The target is a VOC family protein from Clostridia, possibly a single domain of it. Its binding site is a largely acidic surface of loops, strands and a short stretch of helix.

Target sequence: MKMTGLDHITVNVKDLDRSKAFYGDVLGLKEAGSVQMGDHTLTYYELPQGVRLELIDYEAKEEPKDIKETDTGTYRHFCLVAAQLDEVYSTCRNKGVSIRKTPSYVDQLGCRTMLITDPNGVEIEIIQR

Starting antibody Fv: VH: QVQLQESGPGLVKPSETLSLTCTVSGFPVGEFGLHWVRQAPGKGLEWLGVIWQEGRTYYNTPFTSRLTISVDTSKNQFSLKLSSVTAADTAVYYCARSGNFAFDHWGQGTLVTVSS VL: EIVLTQSPDFQSVTPKEKVTITCRASQSVSKKLHWYQQKPDQSPKLLIKHASTLESGIPSRFSGSGSGTDFTLTINSLEAEDAATYYCQQSYSQLRTFGQGTKLEIK

A model of the two together, with the target as the first chain:
């Protein structure tokens, strides 16, 4: 048995239009279509290397549980690679994006990193090699 | 073909429980929100509540202590019970489903009169 | 609770005129705002979903616009059969709400 790739990662959204503004306008991802289901809508964005980000807008939204950073069994974050991390930081700051950790070099990782939060509370790490 | 149809008594005495059933067909019950909406004579539409596939319910604030919505997926039915009714509860009661967030299909409505 | 306020409450209109009905939300509902038509003794009928998307089978003289708190339903070239009460409704919250309604009558 051999997996041949990562097809997509999924985020449930609180407000689809806010998420579209964040991923499309702030992060510069290209929208790649949508699918209407019965009680939810799937919206896709392109990620590098053929991967897709899938946004799910459920009608039946639950309030998020209080999840601590060290809790197990939760989705911690995903990571994107940027060509110019300082440009990402400047854009996020100017656009009012929630920045949890500002750009810094991490010796153990050998790269610069930053950590932001999307409109849904999902953490995104961004690195520059 | 999507269909919803309300049924139940048309007359209820004050202080008793109003009980209605909506029979549905033409769609998977578990994939849509199932709502009750009412309209007092000459008045506007008032949303009462919704039930989702796992039995999760949300009720309009004035009704949280009196309203129960339940579903029986084996019969393709969902129901409304409104306790301690008064004349102010006289209305046409509609069942409806939500698809793509909007109420895209409605029952015909049934008039329930609360009278001594 | 998200309150929807429609304007006007009532309008007497001449056939073939353009009619505009507004709906204002007490807080942003994004584009989760829908319009219904209700004729006397009938169930409501969905006209517009998500602020501007025309429901299948609805005449093209109906259109909707807006986002956030201010929304508009427009009927271009009103027909006699459009005499009805119109409601806006938000689905941004689990607790759905309707506007108070706008009644259109033919002069």
């Amino acid at each position: 048995m051999k997996m041949t790739g990562l097809d997509h990662i999924t985020v449930n959204v609180k407000d689809l239009d806010r998420s579209k503004a964040f991923y499309g306008d702030v992060l510069g991802l290209k929208e790649a279509g949508s699918v209407q289901m019965g009680d939810h809508t799937l919206t896709y964005y392109e990620l590098p290397q053929g991967v897709r980000l899938e946004l799910i807008d459920y009608e039946a939204k639950e309030e998020p549980k209080d999840i601590k950073e060290t809790d197990t069994g939760t989705y911690r974050h995903f990571c994107l690679v940027a060509a110019q991390l300082d440009e990402v930081y400047s854009t996020c700051r100017n656009k009012g994006v929630s920045i949890r950790k500002t750009p810094s070099y991490v010796d153990q990782l050998g790269c610069r990193t930053m950590l932001i939060t999307d409109p849904n509370g999902v953490e995104i790490e961004i690195i520059q090699r | 073909q999507v269909q919803l149809q309300e049924s139940g008594p048309g007359l209820v005495k004050p202080s008793e429980t109003l009980s209605l059933t909506c029979t549905v067909s033409g769609f998977p019950v578990g994939e849509f929100g199932l709502h009750w909406v009412r309209q007092a004579p000459g008045k506007g539409l008032e949303w009462l509540g919704v039930i989702w596939q796992e039995g999760r319910t949300y009720y309009n604030t004035p009704f949280t202590s009196r309203l129960t919505i339940s579903v029986d997926t084996s019969k393709n039915q969902f129901s409304l019970k409104l306790s301690s009714v008064t004349a102010a509860d006289t209305a046409v009661y509609y069942c409806a489903r939500s698809g793509n967030f909007a109420f895209d299909h409605w029952g015909q409505g049934t008039l329930v009169t609360v009278s001594s | 609770e998200i309150v929807l306020t429609q304007s006007p409450d009532f309008q007497s209109v001449t056939p073939k005129e353009k009619v505009t009905i507004t709906c204002r939300a007490s807080q942003s509902v994004s584009k989760k705002l829908h319009w219904y038509q209700q004729k006397p003794d009938q169930s409501p009928k969905l006209l517009i979903k998500h602020a501007s998307t025309l429901e299948s089978g609805i005449p093209s003289r109906f259109s909707g616009s807006g986002s956030g708190t201010d929304f508009t339903l427009t009927i271009n070239s009103l027909e006699a059969e459009d005499a009805a009460t119109y409601y806006c409704q938000q689905s941004y919250s689990q607790l759905r709400t309707f506007g108070q309604g706008t009644k259109l009558e033919i002069k």

Numbering is sequential along each chain. H: and L: mark the antibody's heavy and light chains, and target residues have no prefix. The site spans Asp57 to Glu62, together with Asp15 to Asp17, Gln36, Gly38, Asp39 and Thr41.

All structures and binding effects here are computed, not measured. Each design makes one substitution in the template, meaning the best design so far, and is compared with it.

## Design 1: H:Asn100

The substitution is H:asparagine 100 to glutamine in CDR-H3, where the asparagine rests against Gln36. Predicted affinity is essentially unchanged, and the template stays.

The longer amide adds a hydrogen bond to Gln36, but the pose shifts. The light chain gains contacts while H:Phe32 and H:Trp52 lose packing, so the changes may cancel.

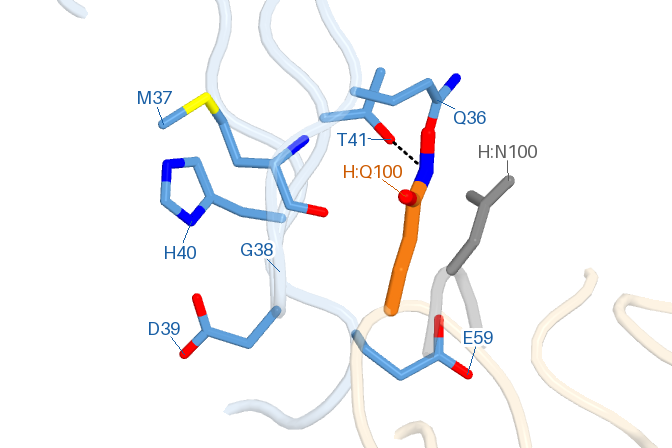
H:asparagine 100 to glutamine, with the old side chain gray, the new one orange and target residues, including Gln36, Gly38 and Thr41, blue. Throughout, dashed lines are the polar contacts of just the one model drawn; the discussion ignores those that don't recur across predictions.

## Design 2: H:Glu54

H:glutamate 54 to tyrosine changes a CDR-H2 residue with no lasting target contact. The calculation strongly disfavors it, so glutamate is kept.

The complex cannot be modelled reliably, and the template's contacts do not explain the loss.

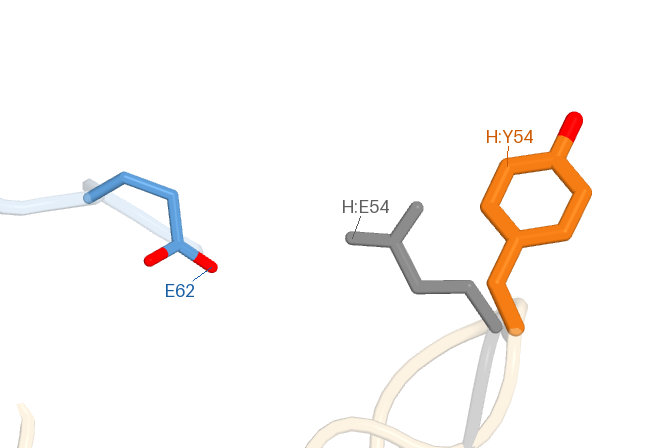
H:glutamate 54 to tyrosine, overlaid on the template's pose, with Glu62.

## Design 3: L:Gln94

In CDR-L3, L:glutamine 94 to asparagine shortens a side chain that lies against Ala60 and hydrogen-bonds to the Glu59 backbone. This is expected to enhance affinity, and the design becomes the template.

Asparagine bonds to the Lys61 backbone instead, while H:Arg56 loses its bond to the Ala60 backbone. A shorter residue may fit more comfortably beside this target loop.

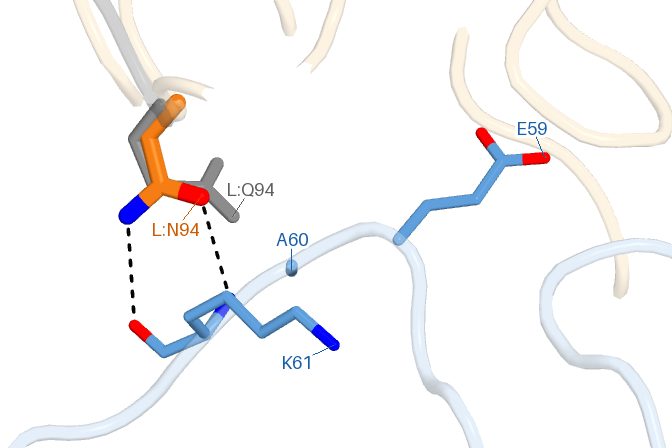
L:glutamine 94 to asparagine, with Glu59, Ala60 and Lys61.

## Design 4: H:Ser98

H:serine 98 to histidine replaces a CDR-H3 hydroxyl that hydrogen-bonds to Glu59. Predicted affinity decreases sharply, and serine stays.

No dependable pose emerges. The imidazole ring is plausibly too bulky for a space where a small hydroxyl reaches the carboxylate.

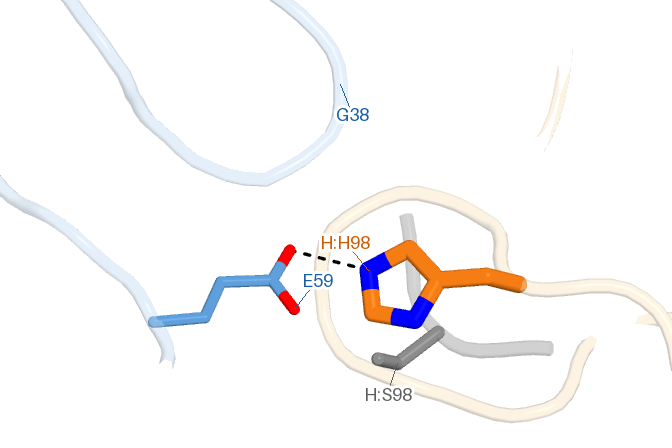
H:serine 98 to histidine, with Gly38 and Glu59.

## Design 5: L:Lys32

L:lysine 32 to histidine alters the CDR-L1 residue that forms a salt bridge with Asp57. It is expected to hurt greatly and is not carried forward.

The binding arrangement becomes uncertain. Histidine is shorter and mostly uncharged at neutral pH, so it probably cannot replace lysine opposite the aspartate.

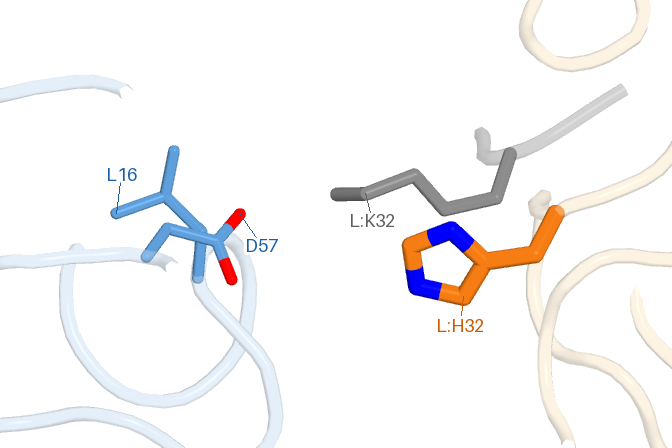
L:lysine 32 to histidine, with Leu16 and Asp57.

## Design 6: L:Arg96

In CDR-L3, L:arginine 96 to tyrosine exchanges a salt-bridge partner of Glu59 for an aromatic ring. The calculation heavily disfavors the change, and arginine remains.

There is no trustworthy pose to inspect. Lost positive charge and the poor fit of a rigid ring could both contribute.

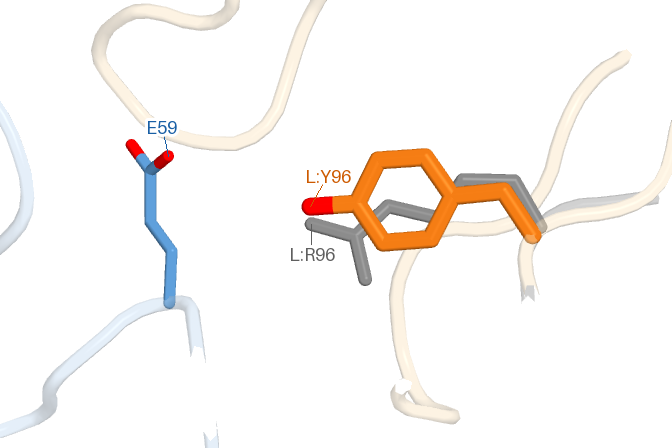
L:arginine 96 to tyrosine, with Glu59.

## Design 7: H:Trp52

H:tryptophan 52 to tyrosine changes the CDR-H2 ring that sits against Asp39, Glu59 and Ala60. Predicted affinity increases, making this the new template.

Tyrosine keeps that packing and hydrogen-bonds to Glu59. H:Tyr58 now meets Ala60, and H:Asn100 gains bonds to Gln36 and the Gly38 backbone. The smaller ring may let neighboring loops settle closer, though this design alone cannot separate ring size from the hydroxyl's effect.

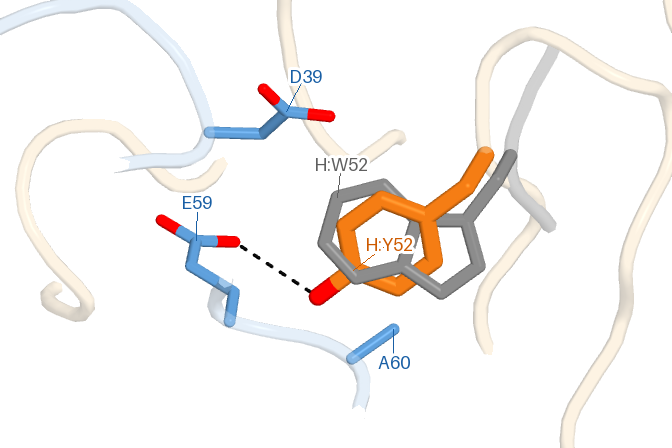
H:tryptophan 52 to tyrosine, with Asp39, Glu59 and Ala60.

## Design 8: H:Phe101

H:phenylalanine 101 to arginine replaces a CDR-H3 residue whose ring lies across Asp57, Tyr58 and Glu59 and whose backbone bonds to Glu59. The substitution is expected to reduce affinity and is set aside.

Arginine forms a salt bridge with Asp57 and bonds to the Tyr58 backbone, but L:Lys32 loses its own bridge to Asp57. The new charge also sits near Lys61. Trading one bridge for another, with a like charge nearby, probably fails to repay the lost ring.

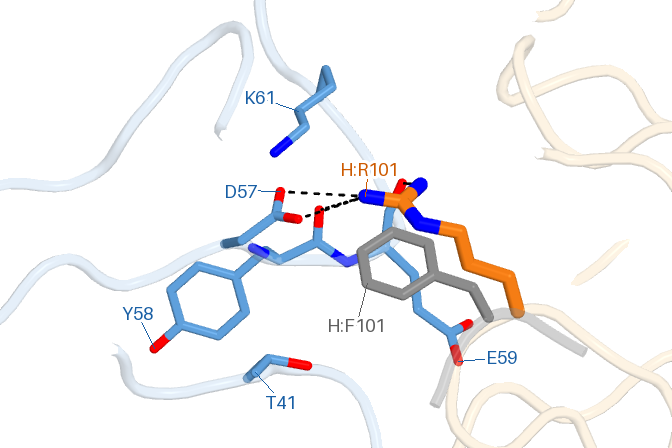
H:phenylalanine 101 to arginine, with Asp57, Tyr58, Glu59 and Lys61.

## Design 9: H:Phe101

H:phenylalanine 101 to leucine puts a branched aliphatic group in place of the ring covering Asp57 to Glu59. Predicted affinity decreases steeply, so the template stands.

Leucine keeps the Glu59 contacts but reaches neither Asp57 nor Tyr58, and H:Asn100 loses its bonds to Gly38 and Thr41. Hydrophobicity alone seems insufficient without the ring's reach and flat face.

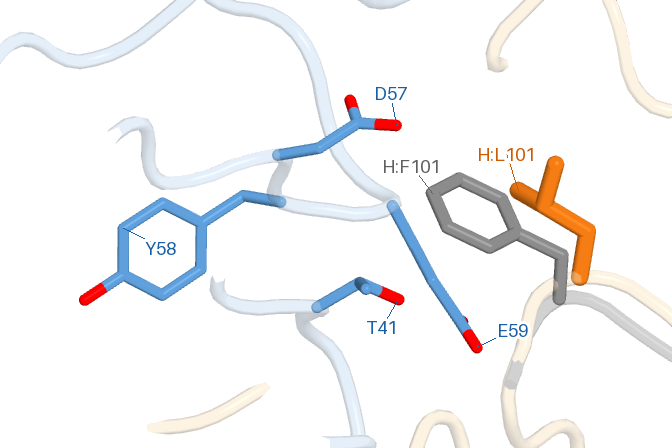
H:phenylalanine 101 to leucine, with Thr41, Asp57, Tyr58 and Glu59.

## Design 10: H:Phe101

H:phenylalanine 101 to glutamine offers the same stretch of target a neutral amide. This is expected to hurt, and phenylalanine is retained.

Like leucine, glutamine touches only Glu59, and the contacts do not explain why its penalty is milder. Charged, aliphatic and polar replacements all fall short, which suggests that aromatic shape matters here.

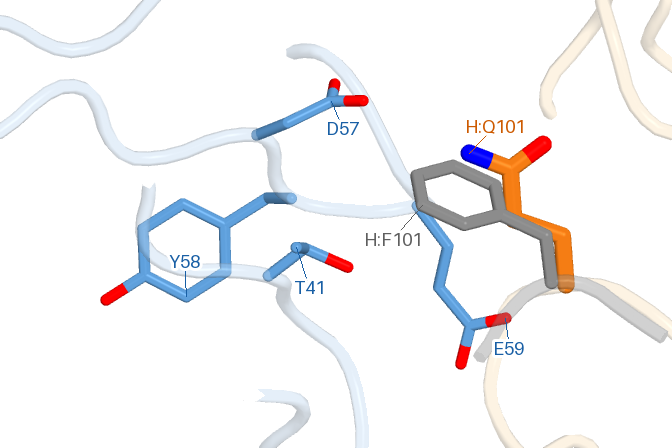
H:phenylalanine 101 to glutamine, with Thr41, Asp57, Tyr58 and Glu59.

## Design 11: L:Lys31

In CDR-L1, L:lysine 31 to serine shortens a residue that only grazes Asp17. The calculation favors it, and it joins the template.

Serine hydrogen-bonds to Asp17, and adjacent L:Ser30 picks up a bond to Asp15. Even on an acidic patch, a well-placed hydroxyl can apparently offer more than a flexible, poorly engaged positive charge.

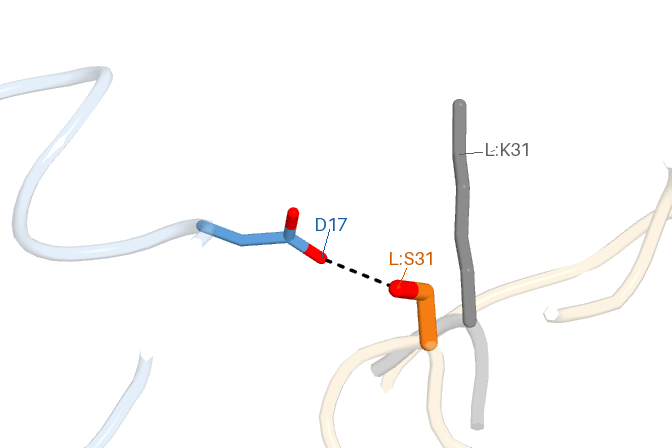
L:lysine 31 to serine, with Asp17.

## Design 12: H:Gly33

H:glycine 33 to arginine adds a long side chain in CDR-H1, where glycine lightly brushes Asp39 and Glu59. It is expected to reduce affinity substantially, so glycine stays.

Arginine lies against Gly38 and Asp39 without forming a salt bridge. H:Glu31 loses its backbone bond to Asp39, H:Phe32 leaves Gly38, and H:Tyr52 leaves Asp39. The added bulk seems to push its neighbors off the target.

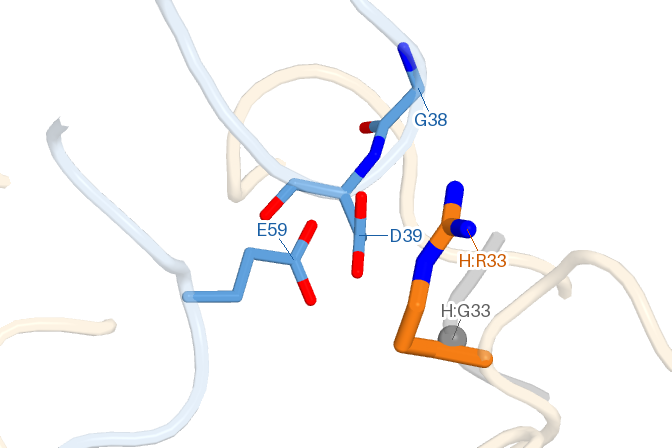
H:glycine 33 to arginine, with Gly38, Asp39 and Glu59.

## Design 13: H:Tyr52

H:tyrosine 52 to arginine replaces the ring that contacts Asp39, Glu59 and Ala60 and hydrogen-bonds to Glu59. Predicted affinity decreases, and the template keeps tyrosine.

Arginine makes a salt bridge with Asp39 but gives up the ring's contacts. H:Asn100 loses bonds to Gly38 and Thr41, and L:Arg96 loses its bridge to Glu59. The new charge pairing likely cannot make up for the missing aromatic packing.

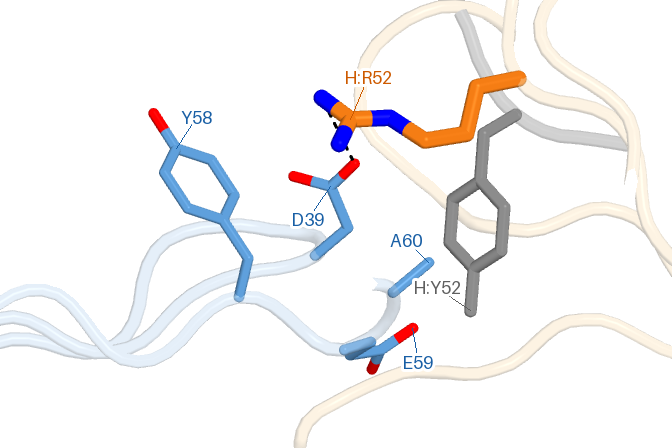
H:tyrosine 52 to arginine, with Asp39, Tyr58, Glu59 and Ala60.

## Design 14: H:Tyr52

H:tyrosine 52 to phenylalanine removes only the hydroxyl that bonds to Glu59. The calculation has no clear preference, so tyrosine remains.

The ring still covers Asp39, Glu59 and Ala60, suggesting that tyrosine's advantage over tryptophan comes mainly from size and fit. The L:Arg96 salt bridge also disappears at no evident cost, so losing that bridge probably does not by itself explain designs 6 and 13.

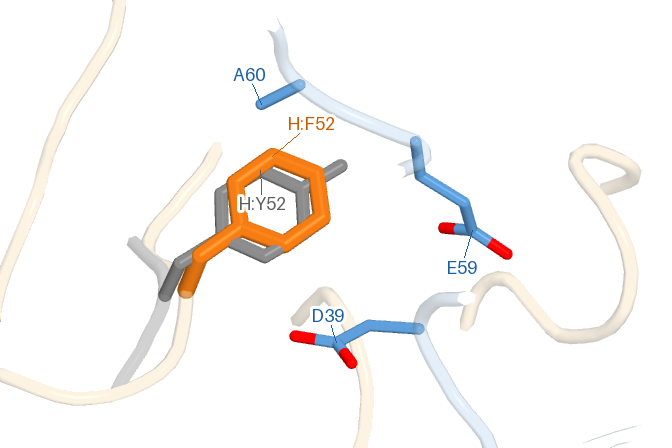
H:tyrosine 52 to phenylalanine, with Asp39, Glu59 and Ala60.

## Design 15: L:Asn94

L:asparagine 94 to valine replaces an amide that, in the current template, touches Ala60 and bonds to the Lys61 backbone. Predicted affinity holds about level, and asparagine is kept.

Valine retains the Ala60 contact without the hydrogen bond. Compactness, more than that bond, therefore seems to explain why asparagine fares better than glutamine.

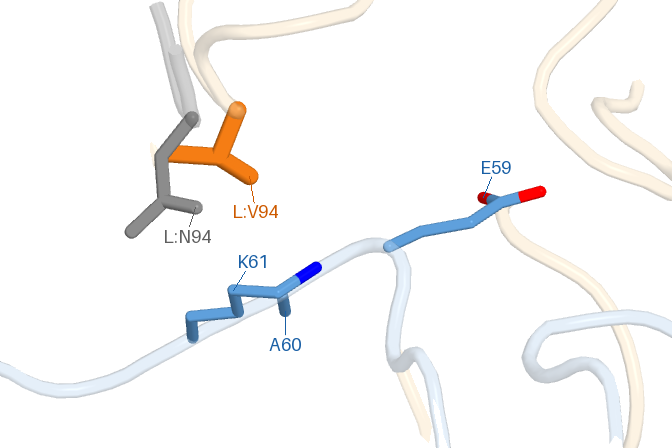
L:asparagine 94 to valine, with Glu59, Ala60 and Lys61.

## Design 16: L:Ser91

L:serine 91 to arginine enlarges a CDR-L3 residue in marginal contact with Glu59. The design is strongly disfavored by the calculation, and the template is unchanged.

Arginine only skims Asp57. Although H:Arg56 and H:Phe101 gain contacts, H:Asn100 loses its bonds to Gly38, Thr41 and Glu59. The large side chain probably disturbs CDR-H3 without finding a firm partner of its own.

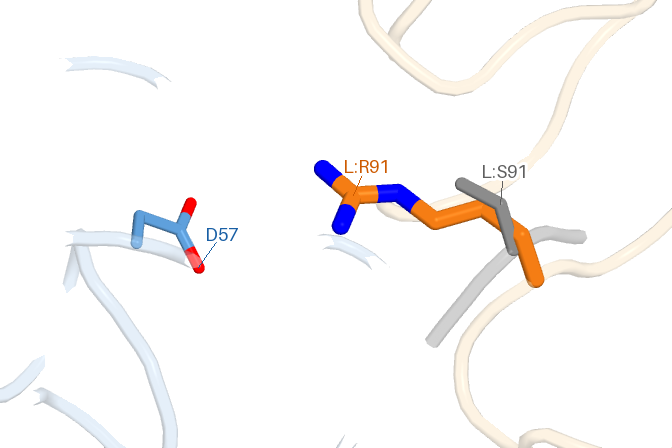
L:serine 91 to arginine, with Asp57.

## What the predictions favor

The best overall is design 11, which combines L:glutamine 94 to asparagine, H:tryptophan 52 to tyrosine and L:lysine 31 to serine. The calculation favors it by a wide margin over the start and models its interface with confidence.

Its sequence: VH: QVQLQESGPGLVKPSETLSLTCTVSGFPVGEFGLHWVRQAPGKGLEWLGVIYQEGRTYYNTPFTSRLTISVDTSKNQFSLKLSSVTAADTAVYYCARSGNFAFDHWGQGTLVTVSS VL: EIVLTQSPDFQSVTPKEKVTITCRASQSVSSKLHWYQQKPDQSPKLLIKHASTLESGIPSRFSGSGSGTDFTLTINSLEAEDAATYYCQQSYSNLRTFGQGTKLEIK

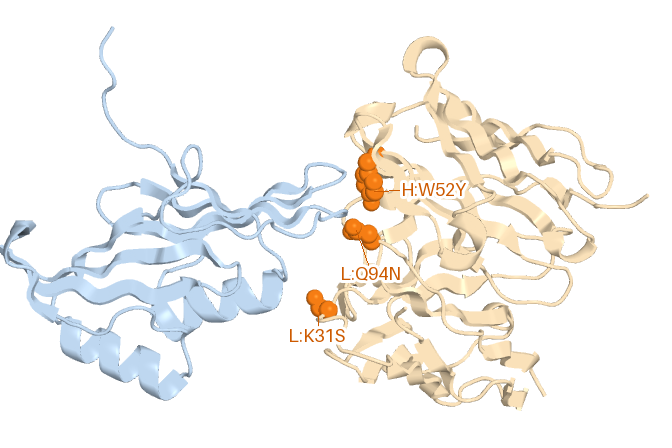
The whole final complex, with the target pale blue, the binder pale orange and side chains that differ from the start as orange spheres.

The modelled interface centers on Asp57 to Ala60, especially Glu59. The predictions favor covering this stretch with phenylalanine at H:101 and a single aromatic ring, tyrosine or phenylalanine, at H:52. Around these rings they favor the small hydroxyl of H:Ser98 and the long, positive side chains of L:Lys32 and L:Arg96. Toward the edges they prefer compact residues: serine at L:31 facing Asp17, and asparagine or valine at L:94 beside Ala60.

The predictions argue against adding bulk at H:Gly33, H:Ser98 or L:Ser91, and against tyrosine in place of H:Glu54, despite that residue's lack of steady contacts. They also discourage adding positive charge simply because the site is acidic. Every new arginine is disfavored, even where it forms a salt bridge, and each comes at the expense of existing packing or hydrogen bonds.